# Minibinder substitutions against a CMP/dCMP-type deaminase domain-containing protein

The target was a CMP/dCMP-type deaminase domain-containing protein from Eurotiomycetidae.

Target sequence: MHNKRPFAALLLAPDNTTVLLTHLSISHVRHAETQLARLAAEHYSESYLWRCTLVSTWEPCAMCARTIYWANIGRLVYAASEKELMRLTGEGNAENVVLDLPCRVVFGEGKREVEVLGPVVEGGW

Starting minibinder: HSSLAERVRILKKLIDLFVEVAKEAIKENGFSDSQKRRLRKQFEEPAEELEKARRKDDGEDVVEVATRYFASFLRTILQLIDENDEERRRR

The two are predicted to dock like this:
Amino acid sequence: MHNKRPFAALLLAPDNTTVLLTHLSISHVRHAETQLARLAAEHYSESYLWRCTLVSTWEPCAMCARTIYWANIGRLVYAASEKELMRLTGEGNAENVVLDLPCRVVFGEGKREVEVLGPVVEGGW
Amino acid sequence: HSSLAERVRILKKLIDLFVEVAKEAIKENGFSDSQKRRLRKQFEEPAEELEKARRKDDGEDVVEVATRYFASFLRTILQLIDENDEERRRR
Repeated sequence: MHNKRPFAALLLAPDNTTVLLTHLSISHVRHAETQLARLAAEHYSESYLWRCTLVSTWEPCAMCARTIYWANIGRLVYAASEKELMRLTGEGNAENVVLDLPCRVVFGEGKREVEVLGPVVEGGW
Repeated sequence: HSSLAERVRILKKLIDLFVEVAKEAIKENGFSDSQKRRLRKQFEEPAEELEKARRKDDGEDVVEVATRYFASFLRTILQLIDENDEERRRR
């Protein structure tokens, strides 16, 4: 059974205008942020990425949040939380329940203070 | 911390990203003209409303506008995908 979801993310340069990388798909795979963060680390220095912003349609899962942190991307913006995702996709399907840590908890384990803006949907600016 | 102008720029990029998601969803699912109209409705006003809120220097308005449109967009696109999945199963 295919639960296609809009996964999209982009990496903004420090000017918050220039798009450095984009990943876009409609699929059941939720790890677009991990692919984007790995590619960013391959192409840009850690010091540069600290000044960049990753913009995502969804709150990254804990695995994706760790990848973003290790890539040294300094800011994350996301539209909808994992909780909002479950509400939008029908909470009656237990197989789609995400039992994962909020990304802020994952980022809080590190010394570097990743700036998190979101969920925009729930007014988390 | 981000300034209001910076936040509006980022939100406009997020809107651009959702426009691209809509185009991909249309390509992958073959939405009807009615479904396309429902989806396009989600984008026509948000850039203008965000700019209006920016000019008023009202951060609560910026967040409120963005919240309304992104939540409605996400629900709409997922509903359209589900509608097409249901039709395929009936065939």

All structures and binding effects below were computed rather than measured, and may be mistaken.

## Candidate 1: R9N, E20S, F70L, L78M

Together, these substitutions were predicted to improve binding over the starting design. On binder helix 1, R9 had only grazed the target, whereas N9 hydrogen-bonded to the backbone of target N16. S20 largely gave up the packing of E20 against target L24. On helix 3, L70 only brushed target V120, where F70 had packed. The flexible M78 kept target P6 and exchanged R5 for the hydrophobic W58 and L88.

The new hydrogen bond and methionine packing may have helped, but no single substitution could be credited. All four were carried forward as the current lead.

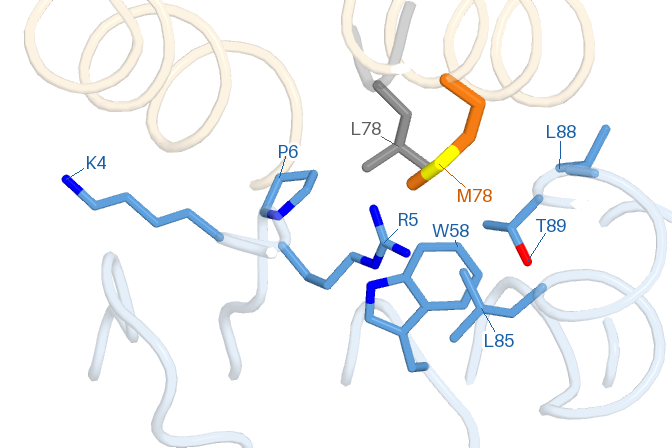
Binder L78M near target R5, P6, W58 and L88, with the old side chain gray, the new one orange and target residues blue. These views use one predicted model apiece and draw its polar contacts as dashes; a bond that most other predictions lack is treated as absent in the text.

## Candidate 2: K13A

K13A was predicted to be tolerated, with no clear change from the current lead. The helix 1 lysine had packed against target L12, T17 and V19 and hydrogen-bonded to the T17 backbone. Alanine touched only the strand residues L10 and L12, while new contacts from binder R75 to target L88 and T89 may have compensated. The lysine's reach appeared dispensable, but the substitution was not kept.

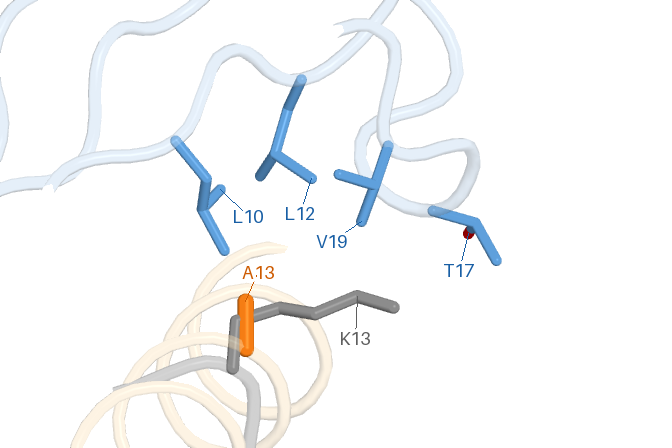
Binder K13A with target L10, L12, T17 and V19.

## Candidate 3: I77L

Predicted affinity was essentially unchanged by I77L. On helix 3, I77 had rested against target P6, while its differently branched isomer found no lasting partner. That contact therefore seemed to contribute little, and the current lead retained I77.

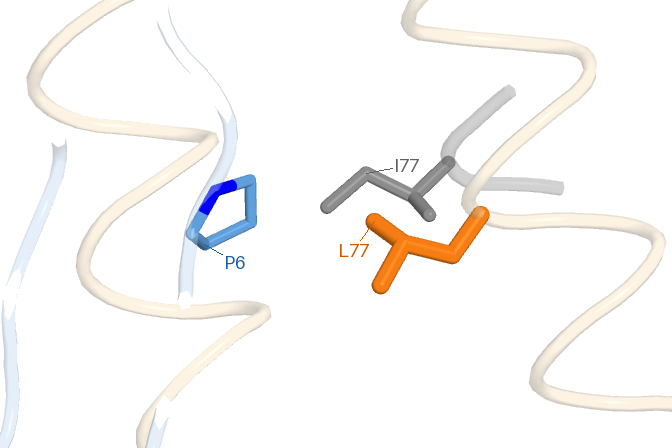
Binder I77L beside target P6.

## Candidate 4: E28A

The E28A candidate ranked level with the current lead. The glutamate on helix 1 had skimmed target K4 and I26, and alanine packed against I26. Trading a charge for a small nonpolar contact at this loop brought no evident benefit and was not adopted.

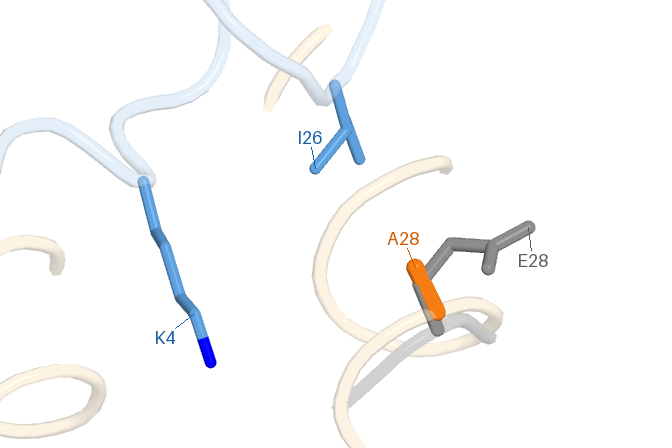
Binder E28A with target K4 and I26.

## Candidate 5: L11I, L17Y, E28P, T67I

This combination ranked far worse than the current lead and was dropped. No reliable bound arrangement emerged, so only the earlier contacts could be read. Binder L11 had packed against target W125, T67 against V121, and L17 against the strand residues A8, A9, L10 and V55, while E28 had been marginal.

A bulky tyrosine might have crowded that strand surface, proline could have disrupted helix 1, and the β-branched isoleucines might have packed differently. These possibilities could not be separated.

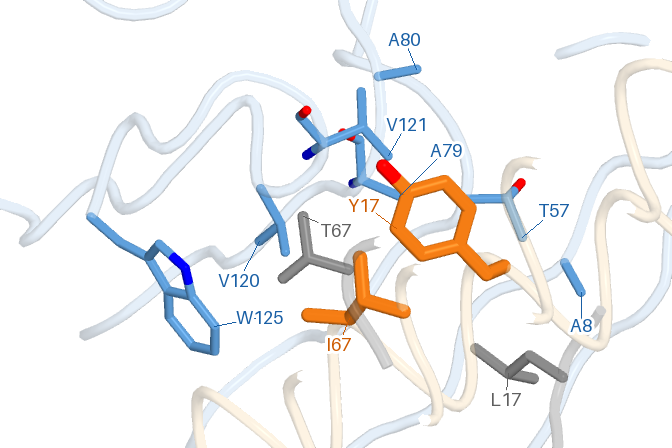
Binder L17Y and T67I, laid onto the earlier design's pose, with target A8, T57, A79, V120, V121 and W125.

## Candidate 6: E28I

With E28I, predicted binding stayed about the same. Isoleucine packed against target I26, which the glutamate had only grazed, while binder V21 lost target A8 and binder I77 lost P6. As with alanine, nonpolar contact here gave no net gain, so E28 stayed.

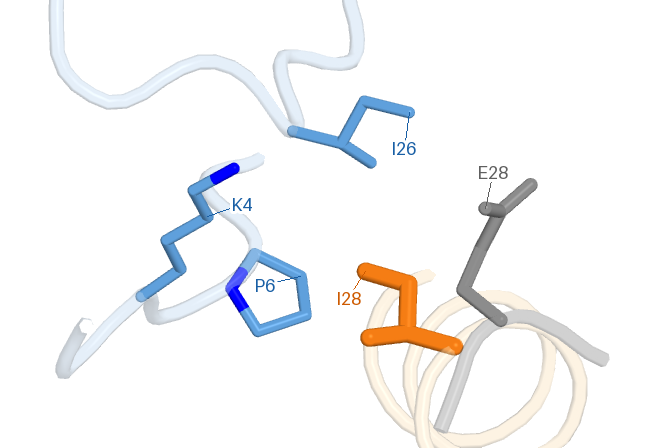
Binder E28I near target K4, P6 and I26.

## Candidate 7: L17R

L17R was predicted to impair binding severely. Leucine had lain against target A8, A9, L10 and V55, whereas the arginine candidate could not be placed on the target with confidence. A long, charged side chain was probably a poor match for this nonpolar surface, where it would lose water without finding a countercharge. The result also made L17Y a plausible contributor in candidate 5. L17 was retained.

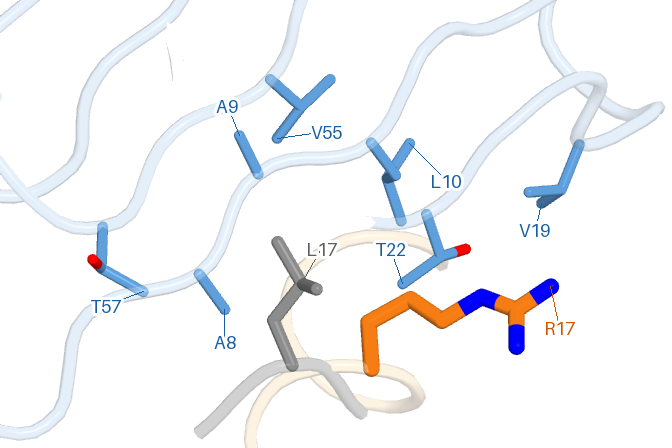
Binder L17R, laid onto the earlier design's pose, with target A8, A9, L10, V55 and T57.

## Candidate 8: F18A

The F18A candidate outperformed the current lead in silico. The phenylalanine on helix 1 had packed against target T57 and A79, and alanine kept only a faint touch on T57. Further along the helix, however, binder V21 gained target F7 and binder E24 gained P6, although K13 and I77 on the binder lost packing. Removing the ring may have let the helix settle more favorably against the target. F18A joined the current lead.

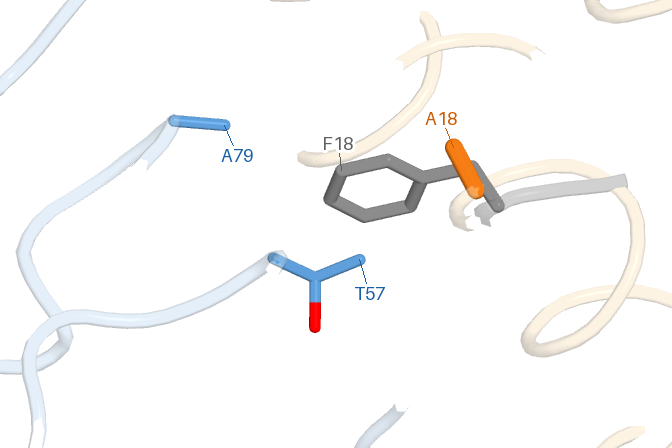
Binder F18A with target T57 and A79.

## Candidate 9: T67R

Predicted affinity decreased with T67R. The helix 3 threonine had packed against target V121. Arginine added packing on V120 and a hydrogen bond to the V121 backbone, and binder S2 gained a hydrogen bond to target R75. These gains did not explain the decline, though placing a large charged group against a valine-bearing loop may have carried a cost. The current lead kept T67.

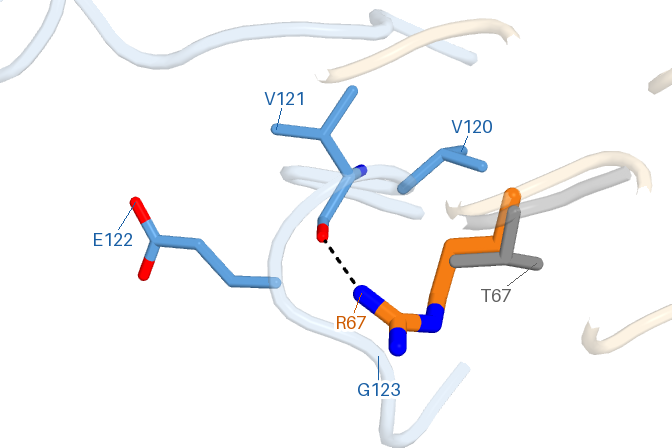
Binder T67R beside target V120, V121, E122 and G123.

## Candidate 10: E24D, L70V, M78A, R88P

This set underperformed the current lead in silico and was discarded. On the binder, D24 kept target L24 but lost P6, and V70 kept target V121 but lost A79. M78 had packed against target W58 and L85, while A78 had no persistent contact. Neither arginine nor proline at binder position 88 engaged the target.

The shorter side chains all surrendered packing, which could have outweighed a new salt bridge from binder R75 to target E84. That arginine also approached the like-charged target R87, and proline may have strained helix 3, so the cause remained unresolved.

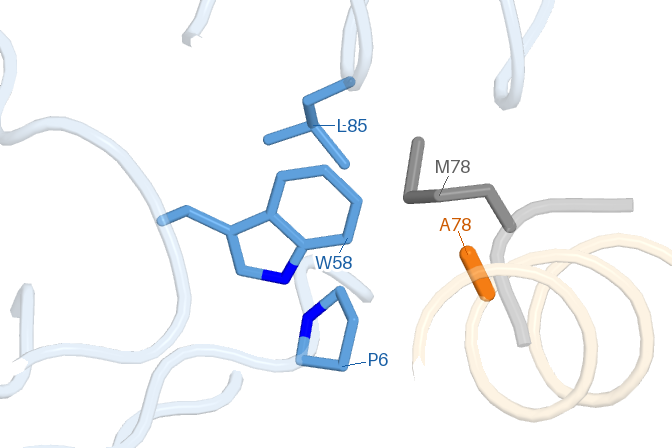
Binder M78A with target P6, W58 and L85.

## Candidate 11: Y69L

Y69L was predicted to be advantageous and became part of the current lead. Neither residue at this helix 3 position made sustained contact with the target. Elsewhere, binder V21 gained packing on target T57, and binder M78 on target R5. The effect was presumably indirect, perhaps because leucine, a good helix former, adjusted how the binder's helices sat together.

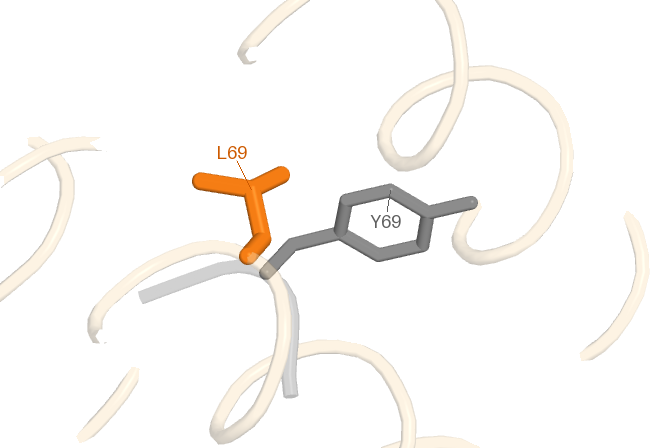
Binder Y69L, with no target residue close enough to be drawn.

## Candidate 12: T67R

Repeated on the lead that now carried Y69L, T67R ranked worse again. Where threonine had touched only target V121, arginine spread across V120, V121 and G123 and hydrogen-bonded to the V121 backbone. Binder M78 meanwhile lost target E82. In both backgrounds, more contact with this loop came with weaker predicted binding, and T67 stayed.

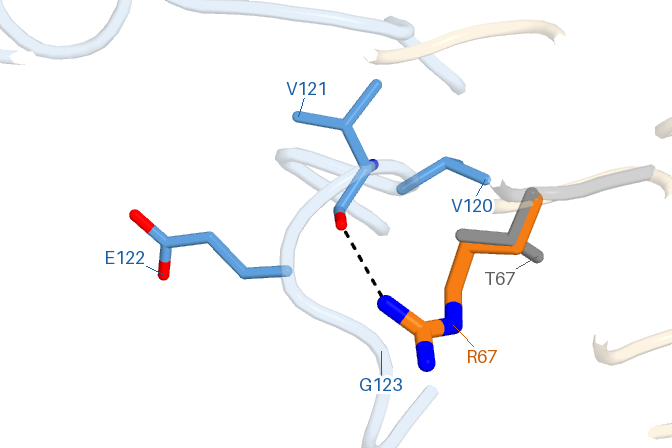
Binder T67R with the target segment from V120 to G123.

## Candidate 13: K36R

K36R left predicted affinity about where it was. This helix 2 position had no steady partner on the target before or after, and the substitution preserved the positive charge. The neutral result suited a conservative change away from the interface, and it was not carried forward.

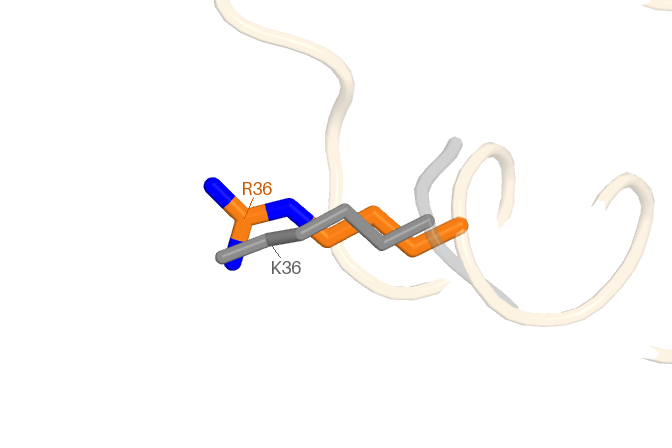
Binder K36R, with no target residue near enough to be shown.

## Candidate 14: L17Q

L17Q was predicted to be highly damaging. Leucine had packed against target A8, A9, L10, V55 and T57, of which glutamine retained only L10. Binder V21 and M78 also lost contacts. Because glutamine is uncharged and not much larger than leucine, charge and bulk alone could not account for the sensitivity of this position. The site appeared to need a well-fitted hydrophobic side chain, and L17 remained.

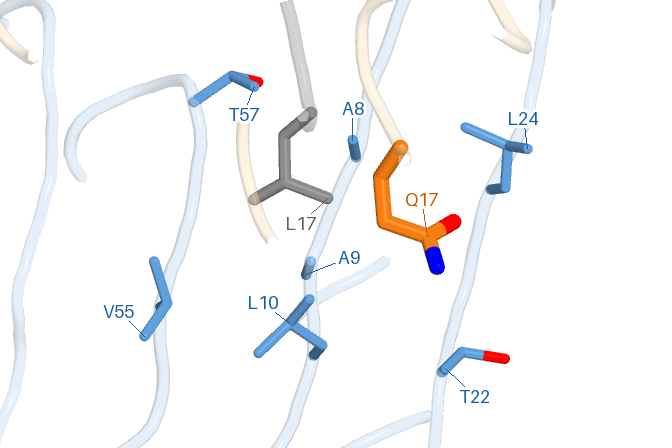
Binder L17Q with target A8, A9, L10, V55 and T57.

## Candidate 15: E28D

The E28D candidate ranked alongside the current lead and was not adopted. In this background E28 packed against target I26, which the shorter aspartate hardly reached. Together with the alanine and isoleucine results, this suggested that the contact mattered little.

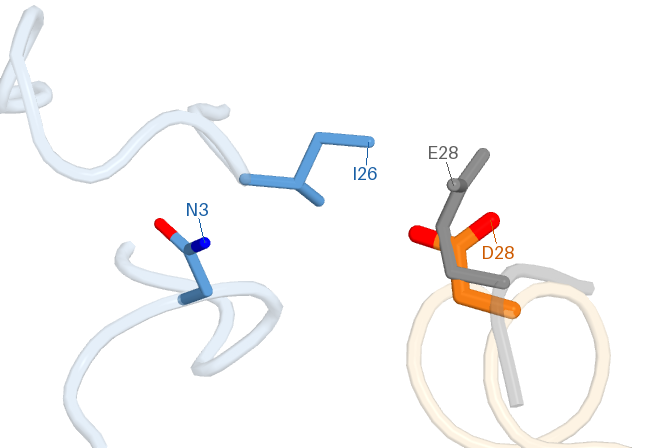
Binder E28D near target N3 and I26.

## Candidate 16: E6D, L11I, V21Y, E24F

These helix 1 substitutions were jointly predicted to impair binding. Binder D6 kept the hydrogen bond to target N16 but lost the salt bridge to target R75, while I11 packed on target W125 as leucine had. Y21 retained valine's packing on target P6, A8 and T57, added F7, and hydrogen-bonded to W58 and the P6 backbone. F24 added target S25 to the glutamate's contacts with P6, L24 and I26.

Elsewhere, binder N9 lost its hydrogen bond, and binder M78 lost target E82 and M86. The aromatic rings may have shifted the binder at the expense of those interactions, though neither was tested alone. The set was not kept.

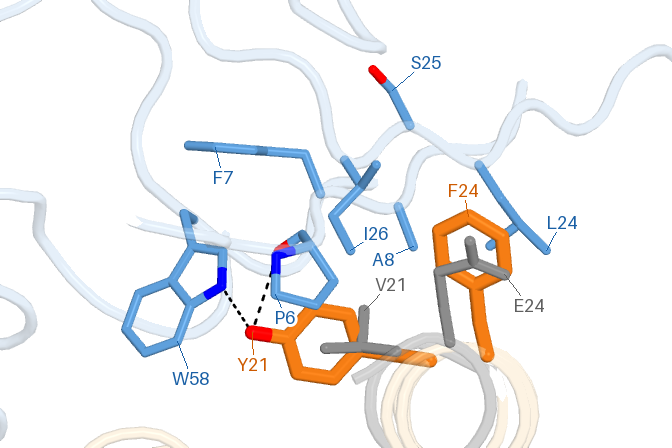
Binder V21Y and E24F with target P6, F7, A8, L24, I26 and W58.

## Candidate 17: E6D

On its own, E6D was predicted to be tolerated, with no appreciable gain or loss. The shorter aspartate hydrogen-bonded to target N16 and packed against it, but no longer formed the glutamate's salt bridge with target R75. That bridge thus seemed dispensable, and E6D alone was unlikely to explain candidate 16. The current lead was unchanged.

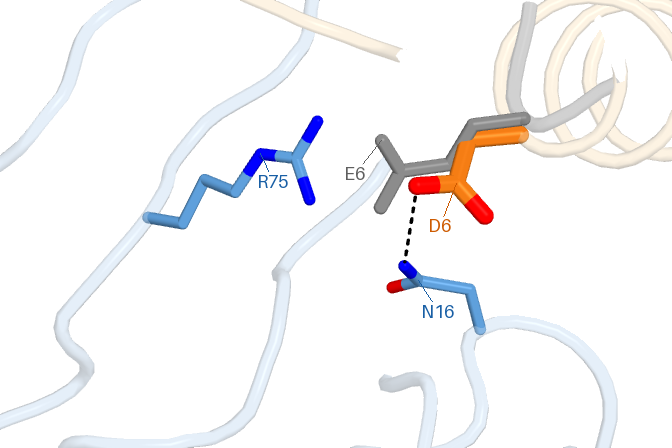
Binder E6D with target N16 and R75.

## The best design

Candidate 11 was the best overall, carrying R9N, F18A, E20S, Y69L, F70L and L78M. It ranked far better than the starting design, and its interface was predicted with confidence.

Final sequence: HSSLAERVNILKKLIDLAVSVAKEAIKENGFSDSQKRRLRKQFEEPAEELEKARRKDDGEDVVEVATRLLASFLRTIMQLIDENDEERRRR

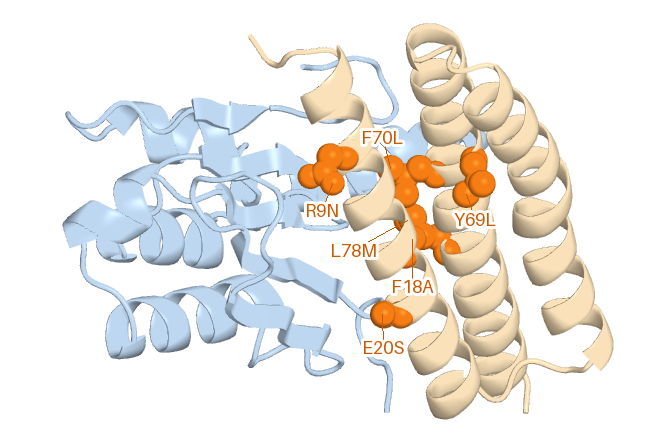
The whole final complex, with the target pale blue, the binder pale orange and side chains that differ from the start as orange spheres.

## What the predictions favored for this target

The predictions favored aliphatic side chains from binder helix 1 on the target's strands and adjoining loops. Binder L17, against target A8, A9, L10, V55 and T57, was the clearest requirement. Beside it, L14 covered target V55, A79 and V120, and V21 covered P6, A8 and T57. Binder R7, I10 and L11 packed against target W125, and small alanine was preferred to phenylalanine at binder position 18.

On helix 3, the favored design placed the modestly sized T67, L70 and A71 against target V121, and the hydrophobic L74 and M78 against target W58, with M78 also reaching R5, E82 and M86. Leucine was preferred to tyrosine at binder position 69, outside the interface. Polar interactions included hydrogen bonds from binder E6 and N9 to target N16, and a salt bridge from binder D82 to target R5. Binder positions 6, 13, 28, 36 and 77 accepted the single substitutions tried.

The predictions argued most strongly against polar or charged residues at binder position 17, and consistently against arginine at 67. On the weaker evidence of combined substitutions, they also disfavored shortening binder residues 24, 70 and 78 together, placing aromatic rings at both 21 and 24, and introducing prolines into the helices.